Researcher: The site is mostly greasy side chains from helices and strands, bordered by polar groups and exposed backbone. How does a nanobody cover the nonpolar part without stranding the rest? The target is the C-terminal domain of a GerAC-like spore germination protein from Thermobacillus sp.

The target sequence is: MSETLEIVQAHSKIMPMLQGDSVSARTDVKIKASIGELVCTTIRNMADEDRYAKKIEQHFREQIESVVSTLQKQKTDVLGIGHKLYLRHPSRWKKIKPEWPERFVRMPIEISVKVDVMNSKMMNPGPFSRIGED

The starting nanobody is: QVQLQESGGGLEQPGGSLRLSCATSGVVFILFGEGWYRQAPGKQRELVATFNIDGKPEYADFVEGRFTISRDNAKNTVYLQMNGLRPEDTAVYYCHALMLTASSAELHHYWGQGTQVTVSS

Co-folded model of the target and the binder:
């Protein structure tokens, strides 16, 4: 039987880092999800919830890693890391900007996904069970 | 910016078929769900078909096995094959996605412009 999973909230943050001449970034994604009743009957304790959350985290991490790899191969900074470097370190960015496409290709980008799984018995179904309309 | 573009609507006779397409442009960070909704005049928008997070199709009860949702991941395109069309299927059909994009920090609902399906009575 398939599991019913509803994403209640998700948020991402990309943090560029400069150490000397080295550029890197960390992408943090936080996801809050609600699980349907069929899944709740197989999740009986916090260890089960943690194992299930880890499975979901891995799934999304792989998805993001694939996107990031593609963008790096194309030398396309759609993530806006260069812009964030400019805003936070304009003088350092000025020195990096001429080389940015090549630096972006090679920079390490760490992906961290955290999933909070909520038992459906603990969550009232309501107008928020699907995340935001208009 | 992410955009959803529907196509394939039109006028059909009862019992006929149509295939709707929804192409996504833009860079998607995480896709949490996607599917099709419809809205008839004077009625609320209602779910027709969706993929859940496991990638399995789910359908509204009124579909009664007549519609099939599918996806071509290489083209970032979702399809709705509509068979056995009835006059009550007449509505504007909307593509919907729930996602984080490369340019957005927050989960967002994305909707297409809609495509009209009309089944003669």

Modeller: Every structure and binding effect here is a prediction, and none of these binders has been made or assayed. Numbering runs sequentially along each chain, with no antibody scheme. Each variant is compared with the parent, the best design up to that point.

Researcher: Take the binder's Ile53 to Met, Leu100 to Lys and Ala105 to Asn.

Modeller: Ile53, in CDR2, rests against target Leu5, Ile7 and Phe60. In CDR3, Leu100 meets target Ala10 and Ser12, while Ala105 hydrogen-bonds through its backbone to target His11 and Ser12. The variant ranks far worse and has no reliable placement. Burying a lysine's charge may be costly, but the swaps cannot be separated.

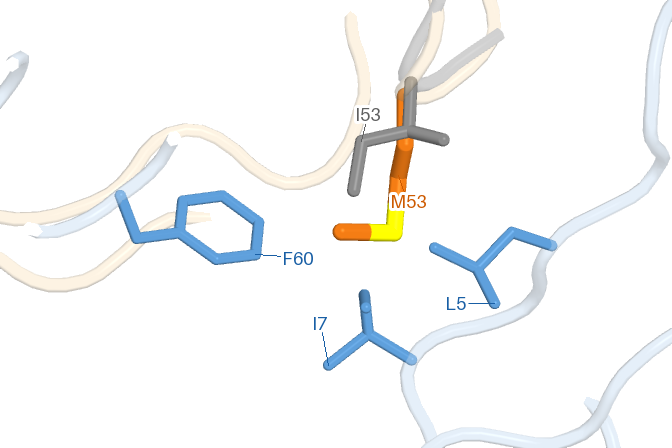
Ile53 to Met, overlaid on the parent's pose near target Leu5, Ile7 and Phe60, with the old side chain gray, the new one orange and target residues blue. Throughout, dashed lines are the polar contacts of just the one model drawn; the discussion ignores those that don't recur across predictions.

Researcher: What about Val27 to Leu, Ile30 to Arg and Phe32 to Val, all in CDR1?

Modeller: Val27 touches target Leu71 and Val78, Ile30 touches target Phe60 and Ile64, and Phe32 sits among target Ile7, Ala10, Ile31 and Phe60. Predicted binding is much weaker, and the binding mode becomes uncertain. Putting a charge against hydrophobic residues and removing a ring are both plausible causes.

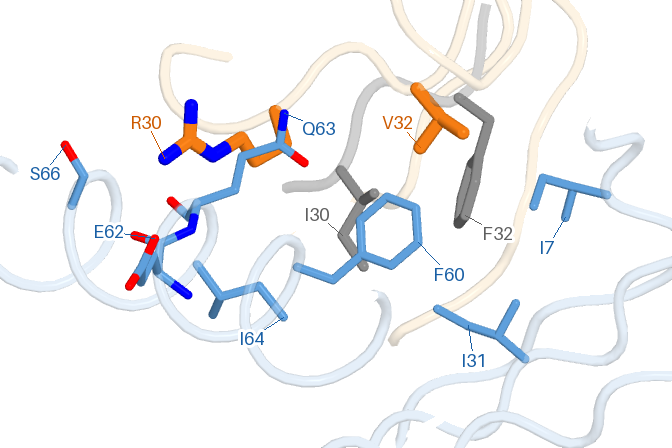
Ile30 to Arg and Phe32 to Val, overlaid on the parent's pose near target Ile7, Ile31, Phe60 and Ile64.

Researcher: And the binder's Phe32 to Trp with Ser104 to Thr?

Modeller: Phe32 occupies that same hydrophobic cluster, while Ser104 in CDR3 only grazes target Ser12. The pair is expected to hurt badly, leaving no trustworthy pose. Tryptophan may be too bulky for the space, though the threonine could contribute.

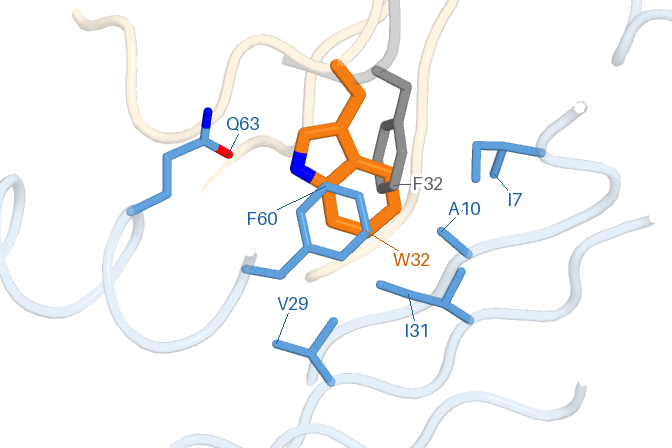
Phe32 to Trp, overlaid on the parent's pose near target Ile7, Ala10, Ile31 and Phe60.

Researcher: How does the binder fare with Ile53 to Pro, Glu58 to Lys and Ala105 to Pro?

Modeller: Ile53 lies on target Leu5, Ile7 and Phe60, Glu58 in CDR2 has no stable partner, and Ala105 bonds to target His11 and Ser12. This variant ranks better and becomes the parent. Pro53 gains a backbone hydrogen bond to target His59, and Pro105 keeps the backbone bonds while leaning on target His11. Proline restricts the backbone, so it may hold these loops in a suitable shape. Lys58 lands near the like charge of target Arg130 and may simply be a passenger.

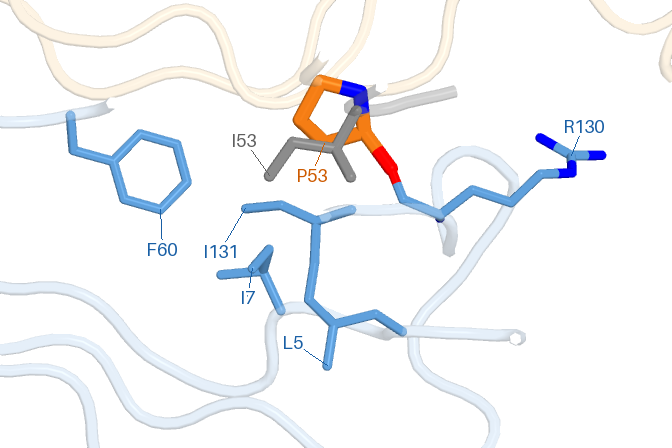
Ile53 to Pro, with target Leu5, Ile7, Phe60 and Arg130.

Researcher: What happens with the binder's Leu31 to Ile and Leu107 to Glu?

Modeller: Leu31, in CDR1, makes a backbone hydrogen bond to target Gln63. Leu107, in CDR3, lies along target Ile7, Gln9 and Ala10, pairing backbones with Ala10. Predicted binding is about the same, so the parent stays. Neither new residue holds a steady contact, and the pose moves. Binder Phe29 loses target Ile14, and binder Pro105 loses its bond to target His11. Perhaps in compensation, binder Leu100 reaches target His11 and Val29, and binder His108 bonds to the backbone of target Val8.

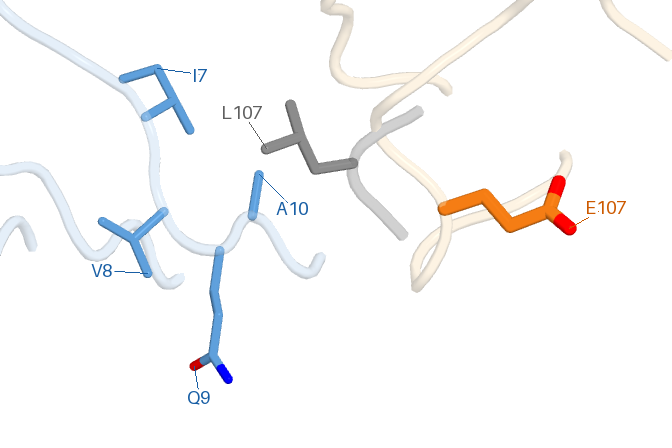
Leu107 to Glu, with target Ile7, Val8, Gln9 and Ala10.

Researcher: Consider the binder's Phe29 to Asn with Phe51 to Ile.

Modeller: Phe29, in CDR1, nestles against target Ile14, Ile64 and Leu79. Phe51, in CDR2, has no lasting contact with the target. The result is a far poorer predicted binder that cannot be placed reliably. An amide probably suits that greasy patch poorly, and Phe51 may support the binder's own loops.

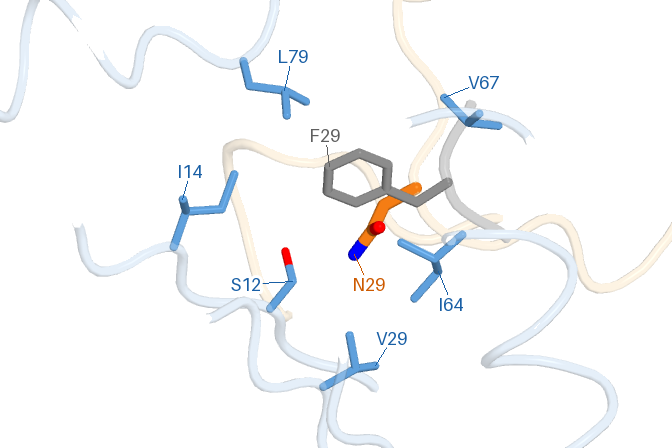
Phe29 to Asn, overlaid on the parent's pose near target Ile14, Ile64, Val67 and Leu79.

Researcher: And His96 to Phe with Pro105 to Thr, both in CDR3?

Modeller: His96 makes no steady target contact, while Pro105 leans on target His11 and bonds to it and to Ser12. These swaps are predicted to weaken binding. The pose shifts, and Thr105 keeps the hydrogen bonds but loses the packing. Phe96 also stays clear of the target, so it could be acting through loop shape. The contacts do not settle the cause.

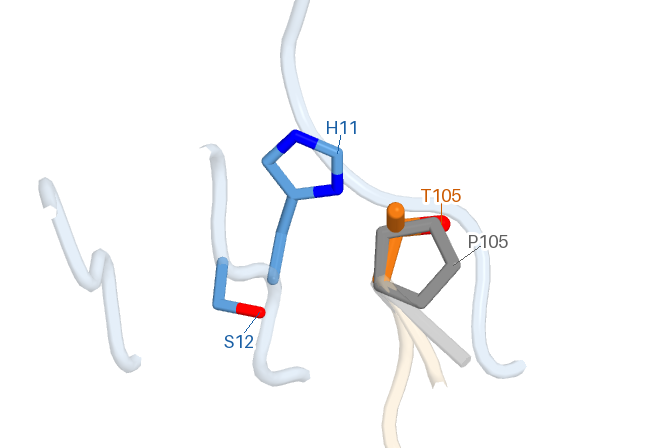
Pro105 to Thr, with target His11 and Ser12.

Researcher: What of the binder's Phe29 to Asp with Thr50 to Ser?

Modeller: Phe29 covers target Ile14, Ile64 and Leu79, and Thr50 in CDR2 has no regular target partner. The variant ranks far worse, with no dependable pose. A carboxylate there would give up water and find no countercharge, which makes Asp29 the likelier culprit.

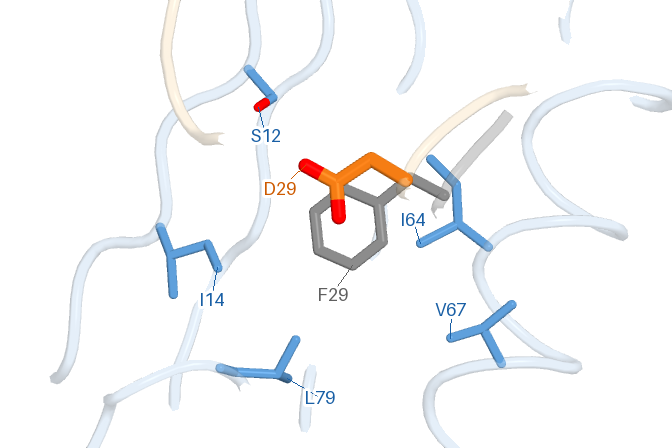
Phe29 to Asp, overlaid on the parent's pose near target Ile14, Ile64, Val67 and Leu79.

Researcher: Suppose the binder has Phe29 to Leu and Phe51 to Leu.

Modeller: Of these rings, only Phe29 steadily meets the target, on the same patch. Predicted binding is much weaker, and the placement is unresolved. Both swaps stay hydrophobic, so polarity is no explanation. Phe51 has now changed in two heavy losses, which hints at a structural role without proving one.

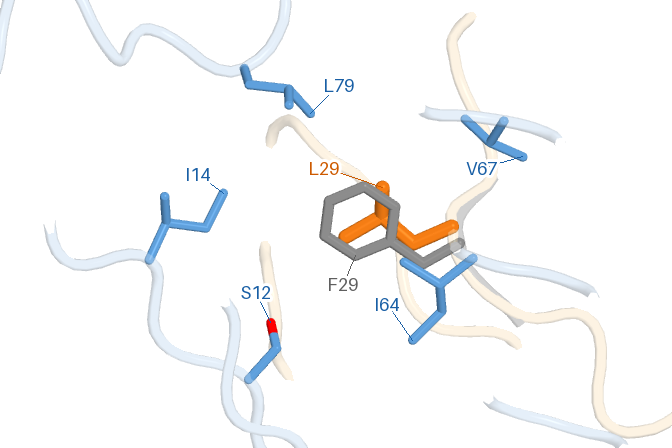
Phe29 to Leu, overlaid on the parent's pose near target Ile14, Ile64, Val67 and Leu79.

Researcher: What about the binder's Phe29 to Leu with Phe32 to Pro?

Modeller: Phe29 sits by target Ile14, Ile64 and Leu79, and Phe32 by target Ile7, Ala10, Ile31 and Phe60. This is expected to hurt greatly, and no convincing pose emerges. Proline would leave much of the space of Phe32 empty and could distort CDR1.

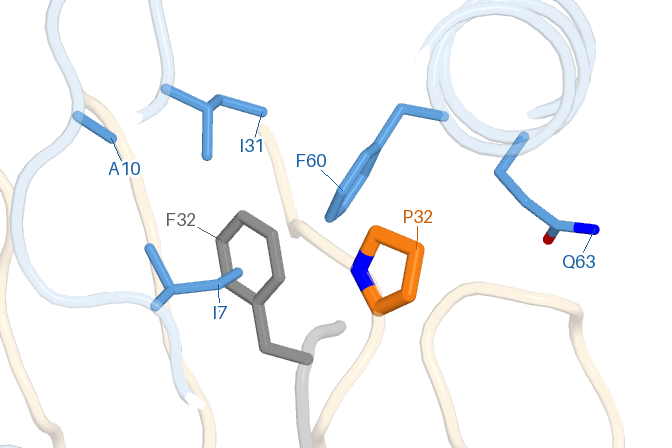
Phe32 to Pro, with target Ile7, Ala10, Ile31 and Phe60.

Researcher: And the binder's Phe29 to Leu with Leu107 to Ile?

Modeller: Phe29 starts on its usual patch, and Leu107 runs along target Ile7, Gln9 and Ala10. This one is a better predicted binder and takes over as parent. Leu29 only brushes target Gln63, Ile64, Val67 and Leu79, while Ile107 retains the old contacts and backbone bond. The pose shifts, and binder Leu100 trades target Ala10 for Val29. These contacts do not clearly explain the gain. Still, leucine can be accommodated at binder position 29, which points to its companion swaps at 51 and 32 in the earlier losses.

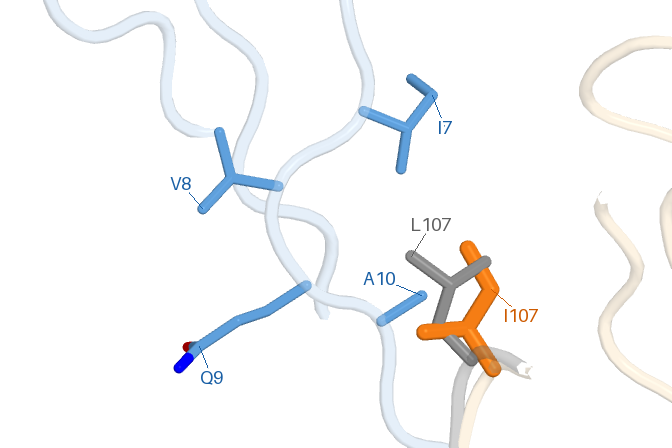
Leu107 to Ile, with target Ile7, Val8, Gln9 and Ala10.

Researcher: How about the binder's Pro53 to Val and Pro105 to Ser?

Modeller: Pro53 touches target Leu5 and Ile7 and bonds to His59, while Pro105 engages target His11 and Ser12. The variant ranks about level, and the parent is kept. Val53 meets target Ile7 and Phe60 without the His59 bond. Ser105 keeps the backbone bonds but not the packing against target His11. Neither proline seems essential, so the earlier loss with Thr105 may reflect its branched shape or the accompanying Phe96.

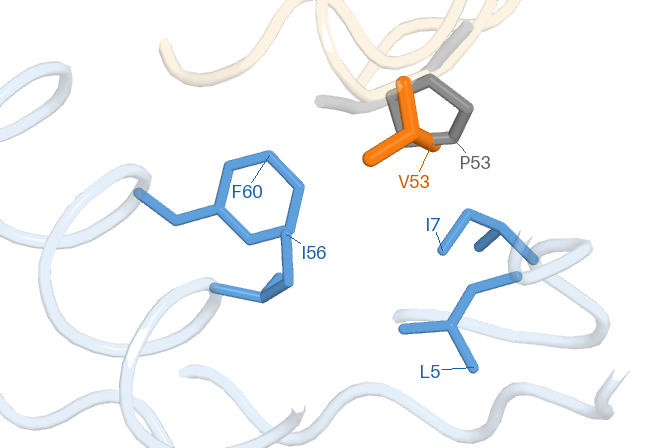
Pro53 to Val, with target Leu5, Ile7, Ile56 and Phe60.

Researcher: What follows from the binder's Leu29 to Asn with Lys56 to Arg?

Modeller: Leu29 lightly touches target Gln63, Ile64, Val67 and Leu79, and Lys56 in CDR2 has no stable partner. The swaps are predicted to weaken binding sharply, and the pose is in doubt. Since lysine to arginine is conservative, the asparagine is the main suspect. Even a light contact may need to be nonpolar here.

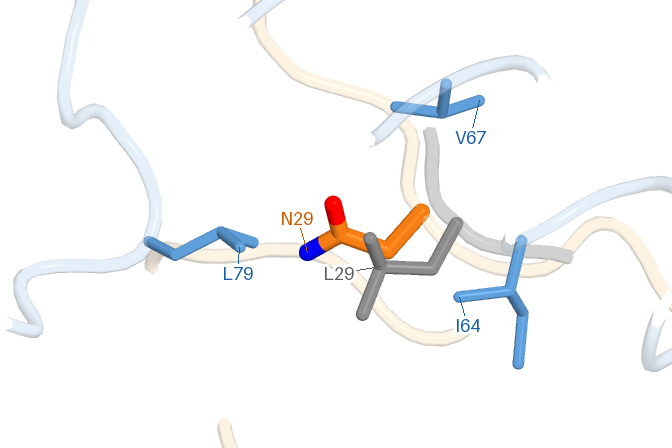
Leu29 to Asn, overlaid on the parent's pose near target Ile64, Val67 and Leu79.

Researcher: Take the binder's Pro53 to Phe and Ile107 to Trp.

Modeller: Pro53 sits by target Leu5, Ile7 and His59, and Ile107 by target Ile7, Gln9 and Ala10. Predicted binding is essentially unchanged, so neither swap is kept. Phe53 reaches target Leu5, Ile56 and Phe60, Trp107 adds target Val8, and both keep their backbone bonds. Binder Leu29 also settles against target Ile64. These positions apparently have room for large rings, but the added bulk brings no evident benefit.

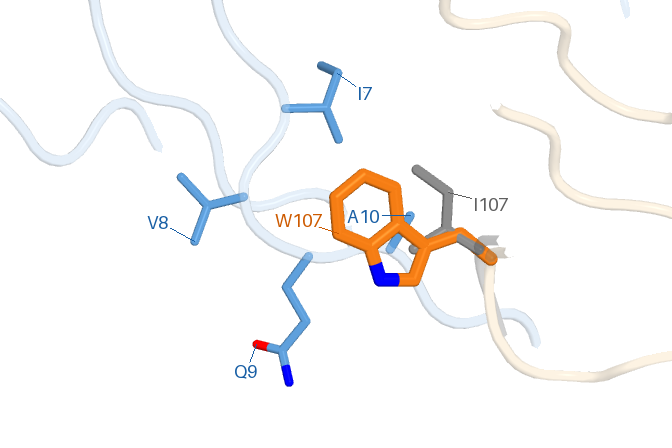
Ile107 to Trp, with target Ile7, Val8, Gln9 and Ala10.

Researcher: And the binder's Asp54 to Leu with Ile107 to Pro?

Modeller: Asp54, in CDR2, sits near the like charge of target Glu3. Ile107 lies along target Ile7, Gln9 and Ala10, with its backbone bond to Ala10. The variant ranks better and becomes the parent. Leu54 lies against target Leu5, Ile56 and His59. Pro107, which has no amide hydrogen, loses the backbone bond and touches only target Ala10. Binder Pro53 gains target Phe60, binder Ala102 gains target Leu79, and binder Pro105 exchanges its bond to target His11 for another to Ser12. Replacing repulsion with hydrophobic contact is the likely benefit, though Leu54 never appears alone.

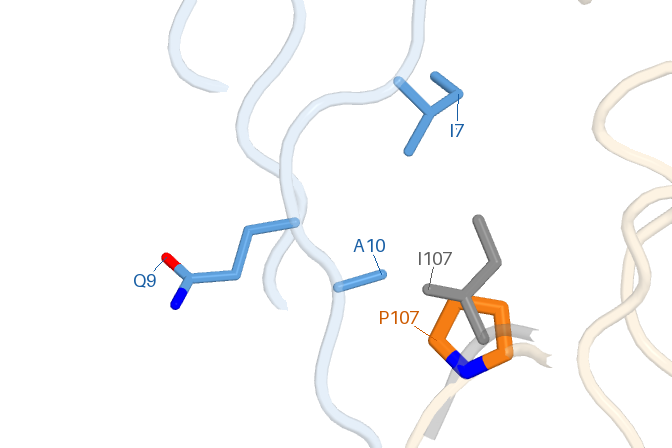
Ile107 to Pro, with target Ile7, Gln9 and Ala10.

Researcher: Which design comes out on top?

Modeller: That last variant, which ranks far better than the start and has a confidently predicted interface. It carries Phe29 to Leu, Ile53 to Pro, Asp54 to Leu, Glu58 to Lys, Ala105 to Pro and Leu107 to Pro.

Its sequence is: QVQLQESGGGLEQPGGSLRLSCATSGVVLILFGEGWYRQAPGKQRELVATFNPLGKPKYADFVEGRFTISRDNAKNTVYLQMNGLRPEDTAVYYCHALMLTASSPEPHHYWGQGTQVTVSS

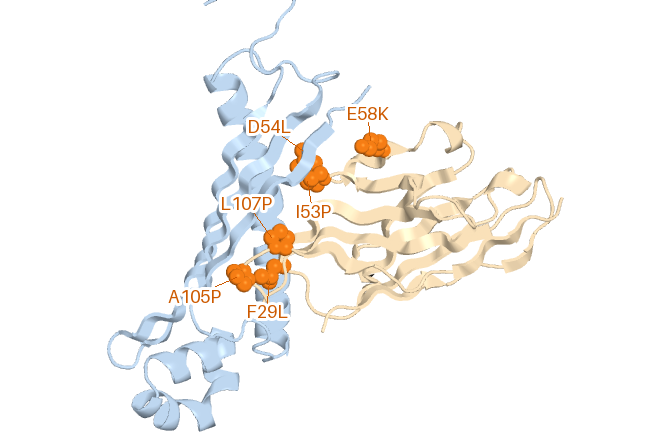
The whole final complex, with the target pale blue, the binder pale orange and side chains that differ from the start as orange spheres.

Researcher: So what does this target want from a binder?

Modeller: The predictions favor a hydrophobic CDR1. That means binder Val27 against target Leu71 and Val78, binder Ile30 against target Phe60 and Ile64, and binder Phe32 in the cluster around target Ile7 and Phe60. Binder Leu31 adds a backbone bond to target Gln63.

In CDR2, they favor nonpolar side chains at 53 and 54, covering target Leu5, Ile7, Ile56 and Phe60, over an acid near target Glu3. In CDR3, Leu100 meets target Ser12 and Val29, and position 105 pairs backbones with target Ser12, using proline or a small residue. Binder position 107 is permissive.

They argue against polar or charged residues at binder position 29 and against replacing binder Phe32 and, more tentatively, against burying charge at 30 or 100 or disturbing Phe51. Because every variant combines swaps, each of these preferences remains an inference.